# Reshaping a minibinder for a MazG domain protein

A glycine sits in the middle of this binding site, leaving a patch of helix backbone exposed among charged and nonpolar neighbors. It belongs to our target, a MazG nucleotide pyrophosphohydrolase domain-containing protein from Bacillales. A 69-residue minibinder meets it with two helices and adjoining loops.

Target sequence: MNSMNELTERIEDWAIEKKLHVADPTKQILKLGEEYGELCQGMVKSVYDLVIDSIGDMYVVLTILSKQLGVDIQRCTEVAYSEIKDRKGEMINGVFVKQQDIKETSSVDEKSSQRKYHPWQPL

Starting binder: QIPVNEDGNFLSPEEREALLRFMRSLNRRRLAFARRYARQGGDSPEVQRIIRRFEEYLRDAEEDLAAMQ

Structure prediction before any mutation:
């Protein structure tokens, strides 16, 4: 069985060979939406193989997107993991709740923010 | 293995309906975005294929929700 690092490198090499790494990131974001839609269908219709395939396909899409954006997927993952590695908390009603949020989960302080989107652009 | 309930489904009826309503809303929004992107110079055979997939997801969600009514 290949390591995740080896699989990721193979996906990146494949993407470079197909010139996907220089393609428009907006198309890749649309592809991610497609794969998420397949995941949702797998959950709604209880189709195990579709869920498994969708998870794998989403990882492939994210790996390719990282090349298009000029970021390293391993670095992205390291940043994400370093944020959670020492996180304290408990499972409450089937949802992991951070320790700092345990007393506040019954009162959601929703920050109403209207995001200004910027057109995805090359410079 | 993904856990299933007594009926052999991944989701309870309430969870299933909630996810279907989410899928319907989400795919309506994705279609609007993808169609705009295509009109504004992003069109390609792959973008058209993805638009058709979003249309399929929307239709499937609408049909499943109608069947639950």
């Amino acid at each position: 069985m290949n390591s995740m690092n080896e699989l990721t490198e193979r996906i990146e090499d494949w993407a470079i060979e197909k010139k996907l790494h220089v393609a428009d990131p907006t198309k890749q974001i649309l592809k991610l939406g497609e794969e998420y839609g397949e995941l949702c269908q797998g959950m709604v219709k209880s189709v195990y193989d579709l869920v498994i395939d969708s998870i794998g396909d989403m990882y492939v899409v994210l790996t390719i997107l990282s090349k298009q954006l000029g970021v390293d997927i391993q670095r992205c993952t390291e940043v994400a993991y370093s944020e959670i590695k020492d996180r304290k908390g408990e499972m409450i009603n089937g949802v992991f709740v951070k320790q700092q949020d345990i007393k506040e989960t019954s009162s959601v302080d929703e920050k109403s923010s209207q995001r200004k989107y910027h057109p995805w652009q090359p410079l | 293995q993904i856990p299933v309930n007594e009926d052999g489904n991944f989701l309870s009826p309430e969870e299933r309906e909630a996810l279907l309503r989410f899928m319907r809303s989400l795919n309506r929004r994705r279609l609007a975005f993808a169609r705009r992107y295509a009109r504004q110079g992003g069109d390609s055979p792959e973008v058209q294929r993805i638009i058709r997939r979003f249309e399929e997801y929307l239709r499937d969600a609408e049909e499943d929700l109608a069947a639950m009514q």

Every structure and outcome here is a computed prediction, and none has been checked at the bench. Each mutant makes one replacement in the best design so far, and only improvements are carried forward.

## Y57W

Problem: Is Y57W a good idea or a bad idea for binding?

Solution: A bad idea; predicted binding drops sharply. On the binder's second helix, Tyr57 lies against target Glu34, Gly37, Glu38 and Gln41 and hydrogen-bonds to the Glu34 backbone. The mutant yields no reliable pose, so its contacts are unknown. Tryptophan is bulkier and lacks the hydroxyl, and either difference could matter.

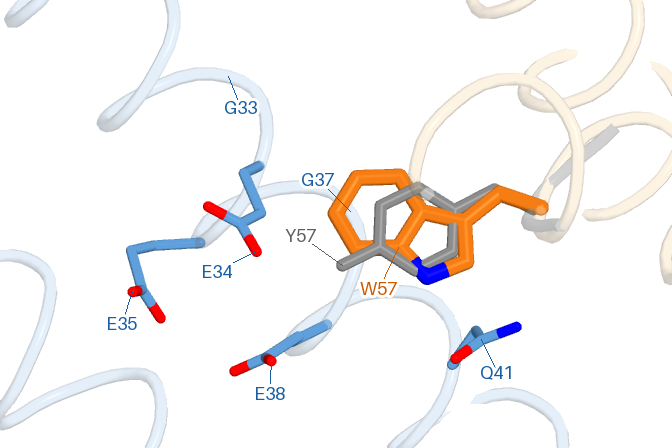
Y57W laid onto the earlier design's pose, with the old side chain gray, the new one orange, and target residues including Glu34, Gly37, Glu38 and Gln41 blue. The close-ups each come from a single predicted structure, whose polar contacts are dashed; some don't hold up in repeat predictions, and the text doesn't count them.

## I50K

Problem: Is the I50K mutant at least as good as the best design so far?

Solution: No, it is predicted to fall short. Binder Ile50, on the second helix, rests against target Leu30, Lys31 and Glu34. Lysine keeps those neighbors and forms a salt bridge with Glu34, but brings positive charge close to Lys31. Binder Arg49 also loses its own bridge to that glutamate, so the new pairing may simply displace an old one.

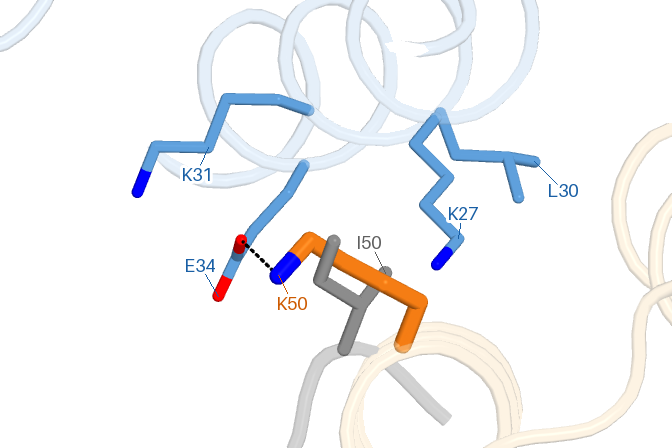
I50K beside target Lys27, Leu30, Lys31 and Glu34.

## Y37F

Problem: Does Y37F weaken binding?

Solution: No, modelled binding looks unaffected. Removing the hydroxyl from Tyr37, on the binder's first helix, costs a hydrogen bond to target Asp24. The ring still covers target Thr26 and Leu30 and now meets Lys27, while binder Asp60 gains a salt bridge to target Lys45. The hydrogen bond appears dispensable.

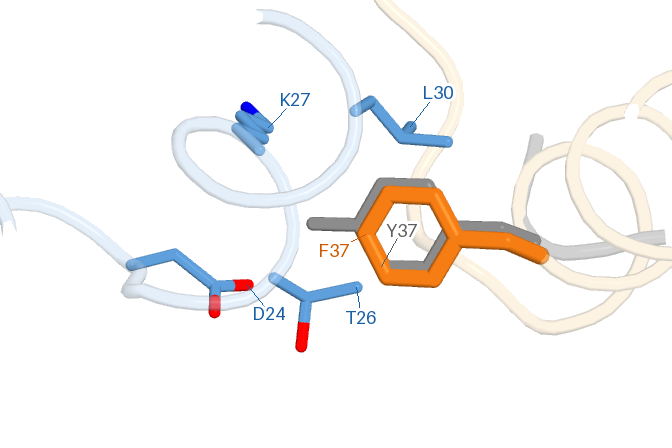
Y37F with target Asp24, Thr26, Lys27 and Leu30.

## F54R

Problem: What about F54R, good or bad for binding?

Solution: Bad; computed affinity falls. Phe54, on the binder's second helix, covers target Gly33 and Glu34. With arginine there, the complex cannot be placed with confidence. A flat, nonpolar ring plausibly suits the exposed backbone better than a flexible, charged chain.

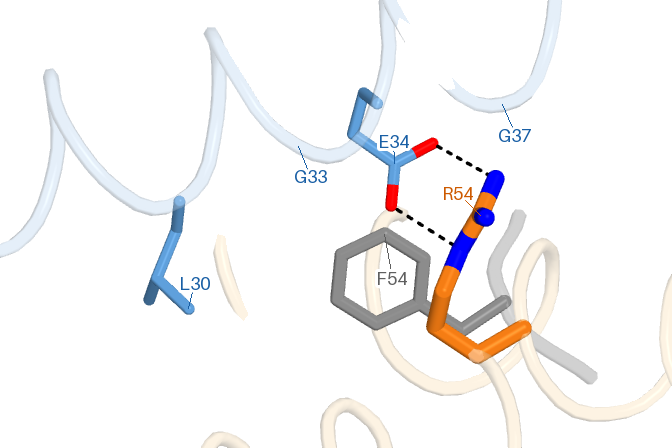
F54R near target Leu30, Gly33, Glu34 and Gly37.

## N9L

Problem: Does N9L clear the bar set by the best design so far?

Solution: Yes, the prediction is a match. Binder Asn9 sits in a loop and only grazes target Ser46, as does leucine. Binder Asp60 picks up a salt bridge to target Lys45, with no evident benefit.

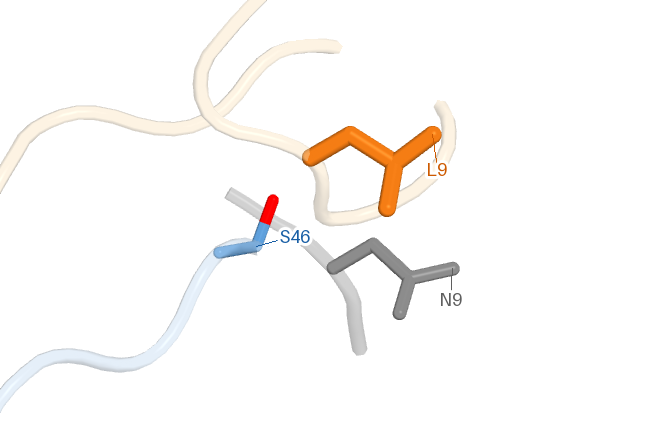
N9L next to target Ser46.

## F10S

Problem: Does F10S loosen the binder's hold?

Solution: Yes, it is predicted to. From the same binder loop, Phe10 nestles among target Met43, Ser46, Val47 and Tyr48, with a backbone hydrogen bond to Ser46. Serine loses that bond and makes only glancing contact. It is probably too small and polar for this largely hydrophobic patch.

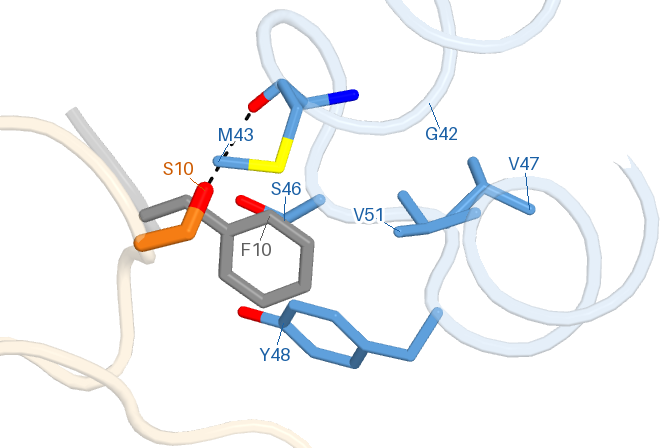
F10S among target Met43, Ser46, Val47, Tyr48 and Val51.

## A67E

Problem: Is A67E a good move or a bad one?

Solution: Neither, really; predicted binding holds steady. Near the end of the binder's second helix, neither Ala67 nor glutamate makes lasting contact with the target. Elsewhere, binder Phe10 reaches target Gly42 and binder Asp60 pairs with target Lys45, to little effect.

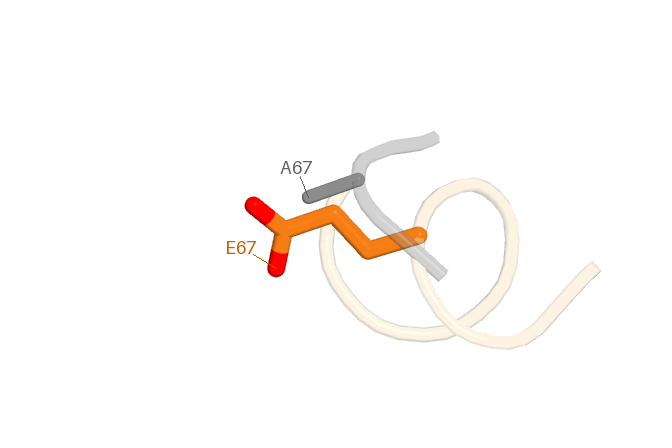
A67E, with no target residue close enough to draw.

## S44D

Problem: Can the S44D mutant keep up with the best design so far?

Solution: Yes, and it pulls ahead in predicted affinity. Ser44, in the loop between the binder's helices, only brushes target Lys27. Aspartate turns that encounter into a salt bridge, and the complementary charge likely accounts for the gain. S44D is carried forward.

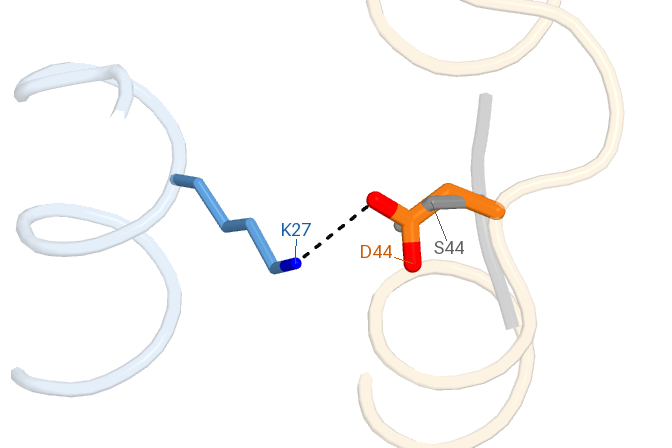
S44D beside target Lys27.

## F22M

Problem: Does F22M weaken binding?

Solution: No, it strengthens it in the model. Phe22, on the binder's first helix, leans on target Tyr36, and methionine does too. Binder Leu11 and Met23 gain contact with target Val44. A flexible side chain may let this region settle more closely, though the contact at the replaced position explains little. F22M is kept.

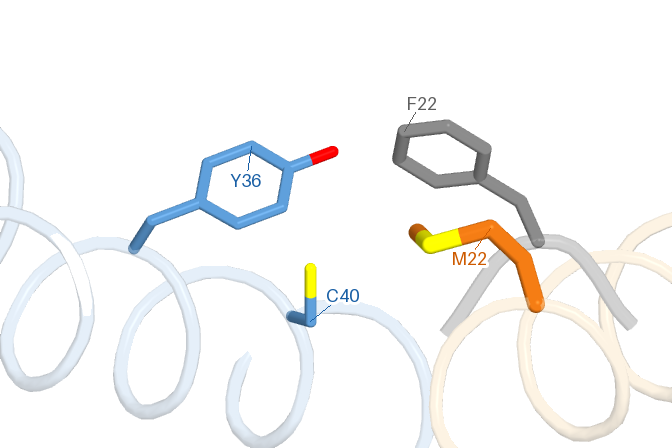
F22M with target Tyr36 and Cys40.

## A34G

Problem: A34G: good idea or bad idea?

Solution: Neither; computed binding stays about level. Ala34, on the binder's first helix, scarcely reaches target Leu30, and the same goes for glycine. Binder Phe54 now touches that leucine. The lost methyl group seems to contribute little.

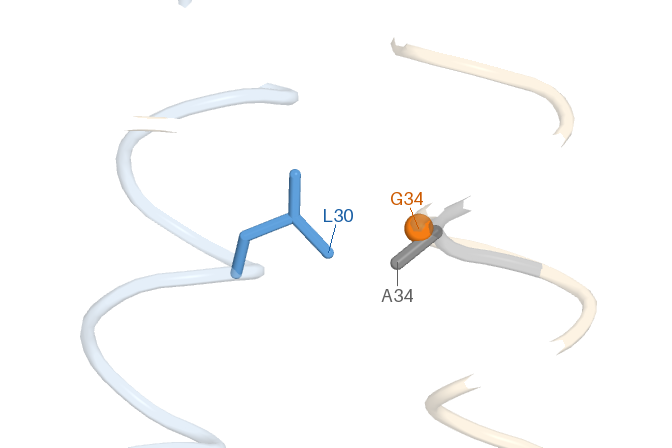
A34G near target Leu30.

## M22H

Problem: Does M22H measure up to the best design so far?

Solution: Yes, it is predicted to match it. Histidine keeps binder Met22's contact with target Tyr36 and adds a hydrogen bond to it. Binder Leu19 also meets target Cys40, and binder Arg53 pairs with target Glu38. The cost of pulling a polar ring out of water may offset these additions. Methionine stays.

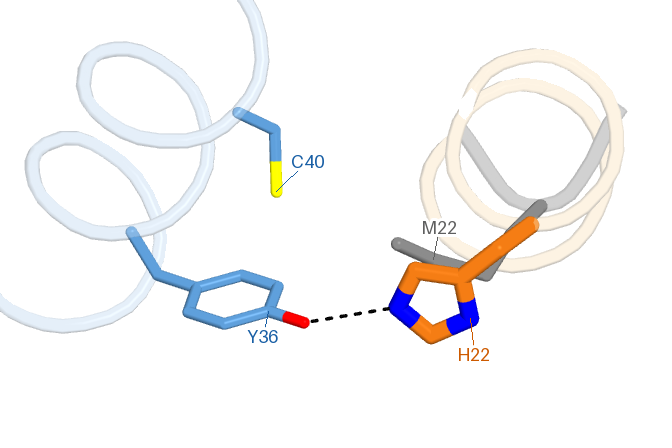
M22H with target Tyr36 and Cys40.

## Y57W revisited

Problem: Does Y57W weaken binding in the updated design?

Solution: Yes, predicted binding is weaker. Here binder Tyr57 hydrogen-bonds to the backbone of both target Glu34 and Glu38. Tryptophan covers the same residues as tyrosine but makes neither bond, and binder Asp60 loses its hydrogen bond to target Gln41. These losses seem to outweigh a new salt bridge between binder Glu46 and target Lys27.

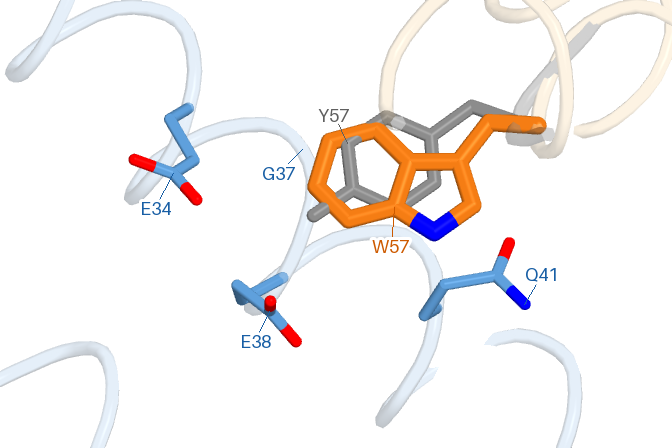
Y57W with the old binder laid onto the new pose, beside target Glu34, Gly37, Glu38 and Gln41.

## R30F

Problem: Is R30F good or bad for binding?

Solution: Good; predicted affinity rises. Arg30, on the binder's first helix, lies over target Gly33 and hydrogen-bonds to its backbone. Phenylalanine gives up the bond but keeps the contact, and its flat face may fit the bare glycine better. Binder Phe10 also gains contact with target Gly42, and binder Arg53 bridges to target Glu38. R30F is carried forward.

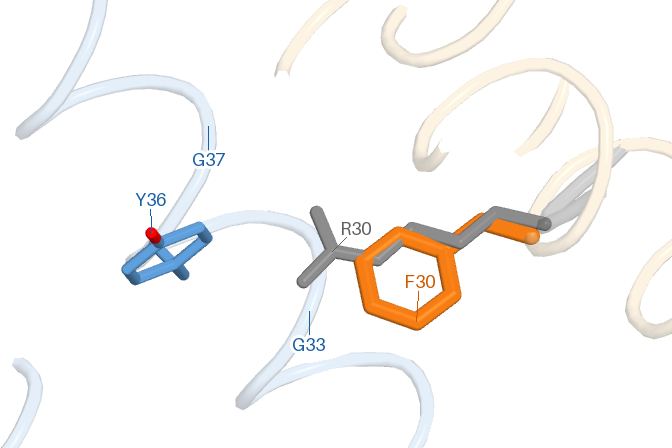
R30F near target Gly33, Tyr36 and Gly37.

## F54H

Problem: Is the F54H mutant at least a match for the best design so far?

Solution: No, its computed binding falls short. Binder Phe54 covers target Gly33 and Glu34, whereas histidine retains only Glu34. Among other shifts, binder Arg53 loses its salt bridge to that glutamate. Together with F54R, this suggests that the position favors a nonpolar ring.

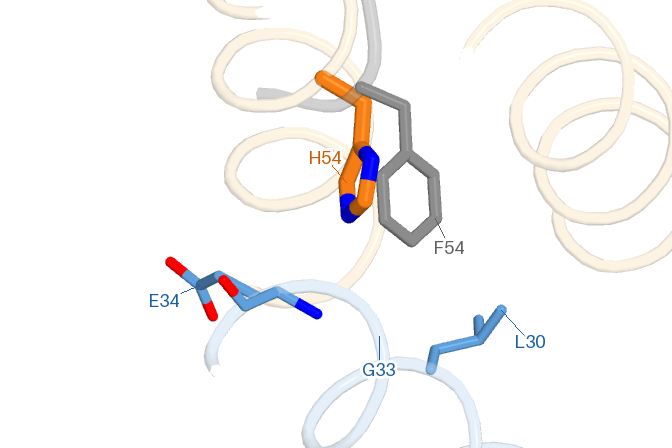
F54H beside target Leu30, Gly33 and Glu34.

## F30W

Problem: Does F30W cost any affinity?

Solution: No, it is predicted to add some. Binder Phe30 rests on target Gly33 alone, while tryptophan extends to Ile29 and Leu30 as well. That extra hydrophobic coverage probably outweighs the contacts lost between binder Phe10 and target Gly42, and between binder Ala34 and target Leu30. F30W is kept.

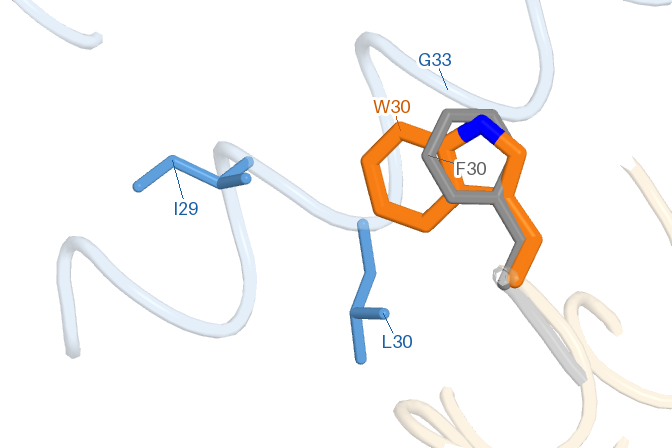
F30W with target Ile29, Leu30 and Gly33.

## R49E

Problem: Is reversing a charge with R49E a good idea or a bad one?

Solution: Neither, really; modelled binding hardly moves. Arg49, on the binder's second helix, forms a salt bridge with target Glu34 but also sits near the target's positive Lys31. Glutamate makes no persistent contact. An attraction and a repulsion disappear together, perhaps cancelling out.

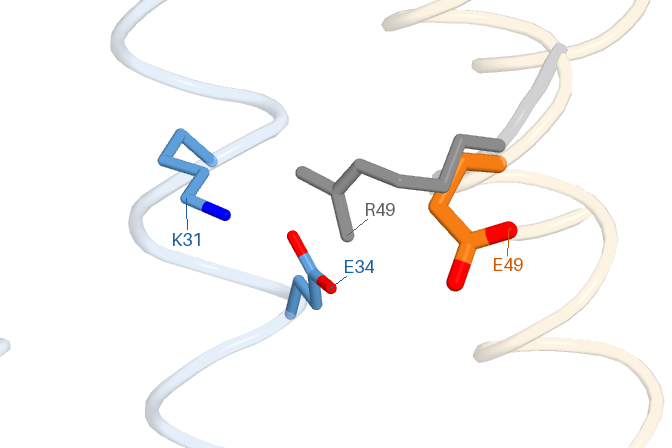
R49E near target Lys31 and Glu34.

## A34W

Problem: Does the A34W mutant clear the current bar?

Solution: No, it is predicted to fall far short. Where binder Ala34 only skims target Leu30, tryptophan presses against Thr26, Ile29 and Leu30. However, binder Trp30 gives up target Ile29 and Leu30 for Tyr36, and binder Phe33 loses target Thr26. The new ring appears to crowd its neighbors out of useful positions.

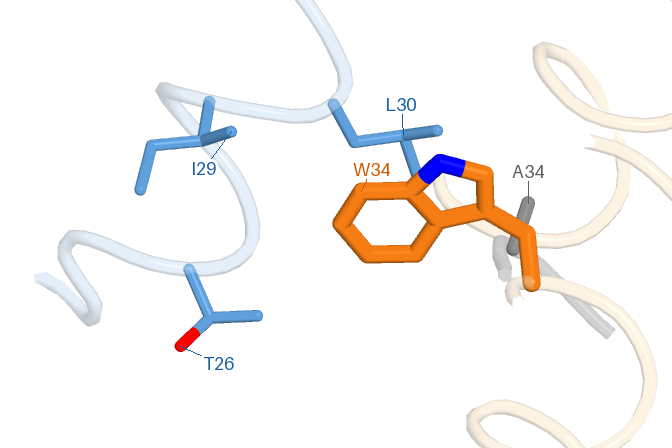
A34W beside target Thr26, Ile29 and Leu30.

## R29W

Problem: Does R29W weaken binding?

Solution: No, predicted binding looks unchanged. Arg29 directly precedes Trp30 on the binder's first helix, yet neither it nor its replacement holds a steady contact with the target. A large ring seems to offer little without a surface to rest on.

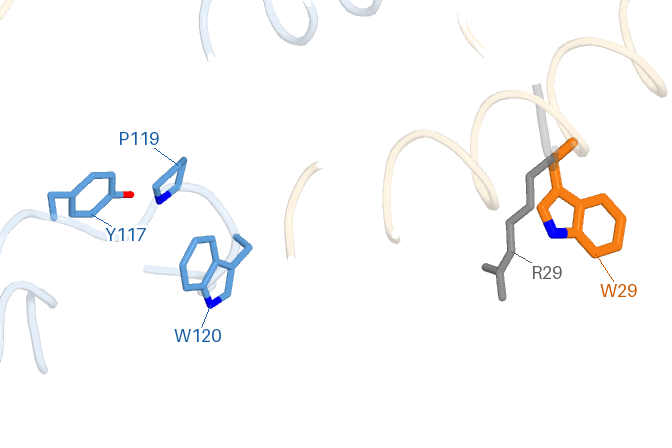
R29W with target Tyr117, Pro119 and Trp120.

## A34G revisited

Problem: With binder Trp30 in place, is A34G a good idea or a bad one?

Solution: Still neither; computed affinity holds steady. Binder Ala34 and its glycine replacement both make only marginal contact with target Leu30. The extra room brings no apparent benefit, so alanine stays.

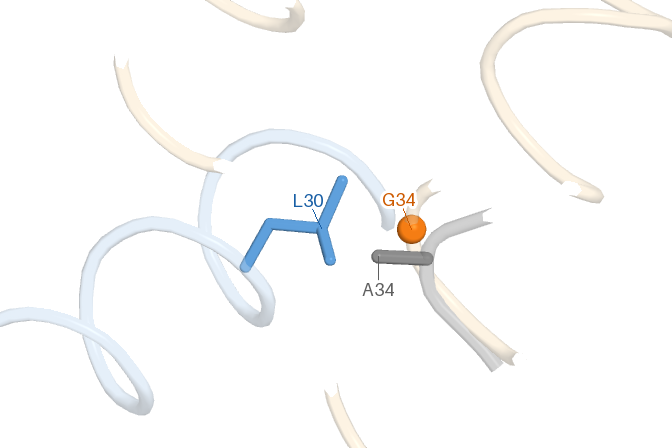
A34G next to target Leu30.

## What this target wants from a binder

The best design overall is F22M+R30W+S44D. It is predicted to bind far better than the starting binder, and its interface is modelled with confidence.

Final binder: QIPVNEDGNFLSPEEREALLRMMRSLNRRWLAFARRYARQGGDDPEVQRIIRRFEEYLRDAEEDLAAMQ

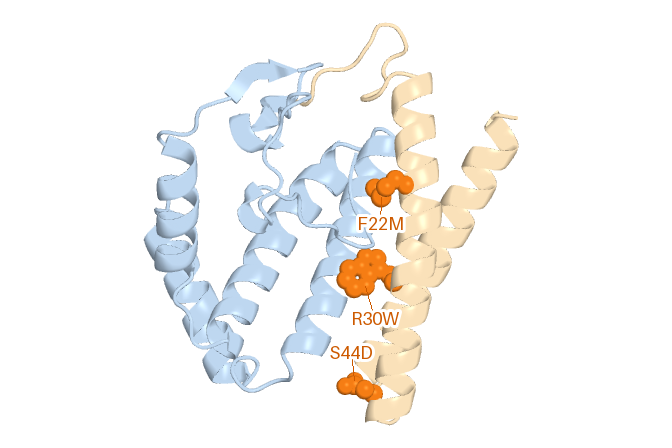
The whole final complex, with the target pale blue, the binder pale orange and the F22M+R30W+S44D side chains as orange spheres.

At the center, the predictions favor aromatic rings over the target's glycines. Binder Trp30 spans target Ile29, Leu30 and Gly33, binder Phe54 covers target Gly33 and Glu34, and binder Tyr57 lies over target Gly37 while hydrogen-bonding to the nearby backbone.

Toward the edges, they favor a large hydrophobic residue at binder position 10, against target Met43, Val47 and Tyr48, and a negative charge at binder position 44, facing target Lys27. Beside target Tyr36, methionine at binder position 22 does better than phenylalanine, and histidine does about as well as methionine.

On the binder, the predictions argue against serine at position 10, lysine at 50, polar or charged replacements at 54, and tryptophan at 57. They also favor keeping position 34 small, since added bulk there seems to win contacts at its neighbors' expense.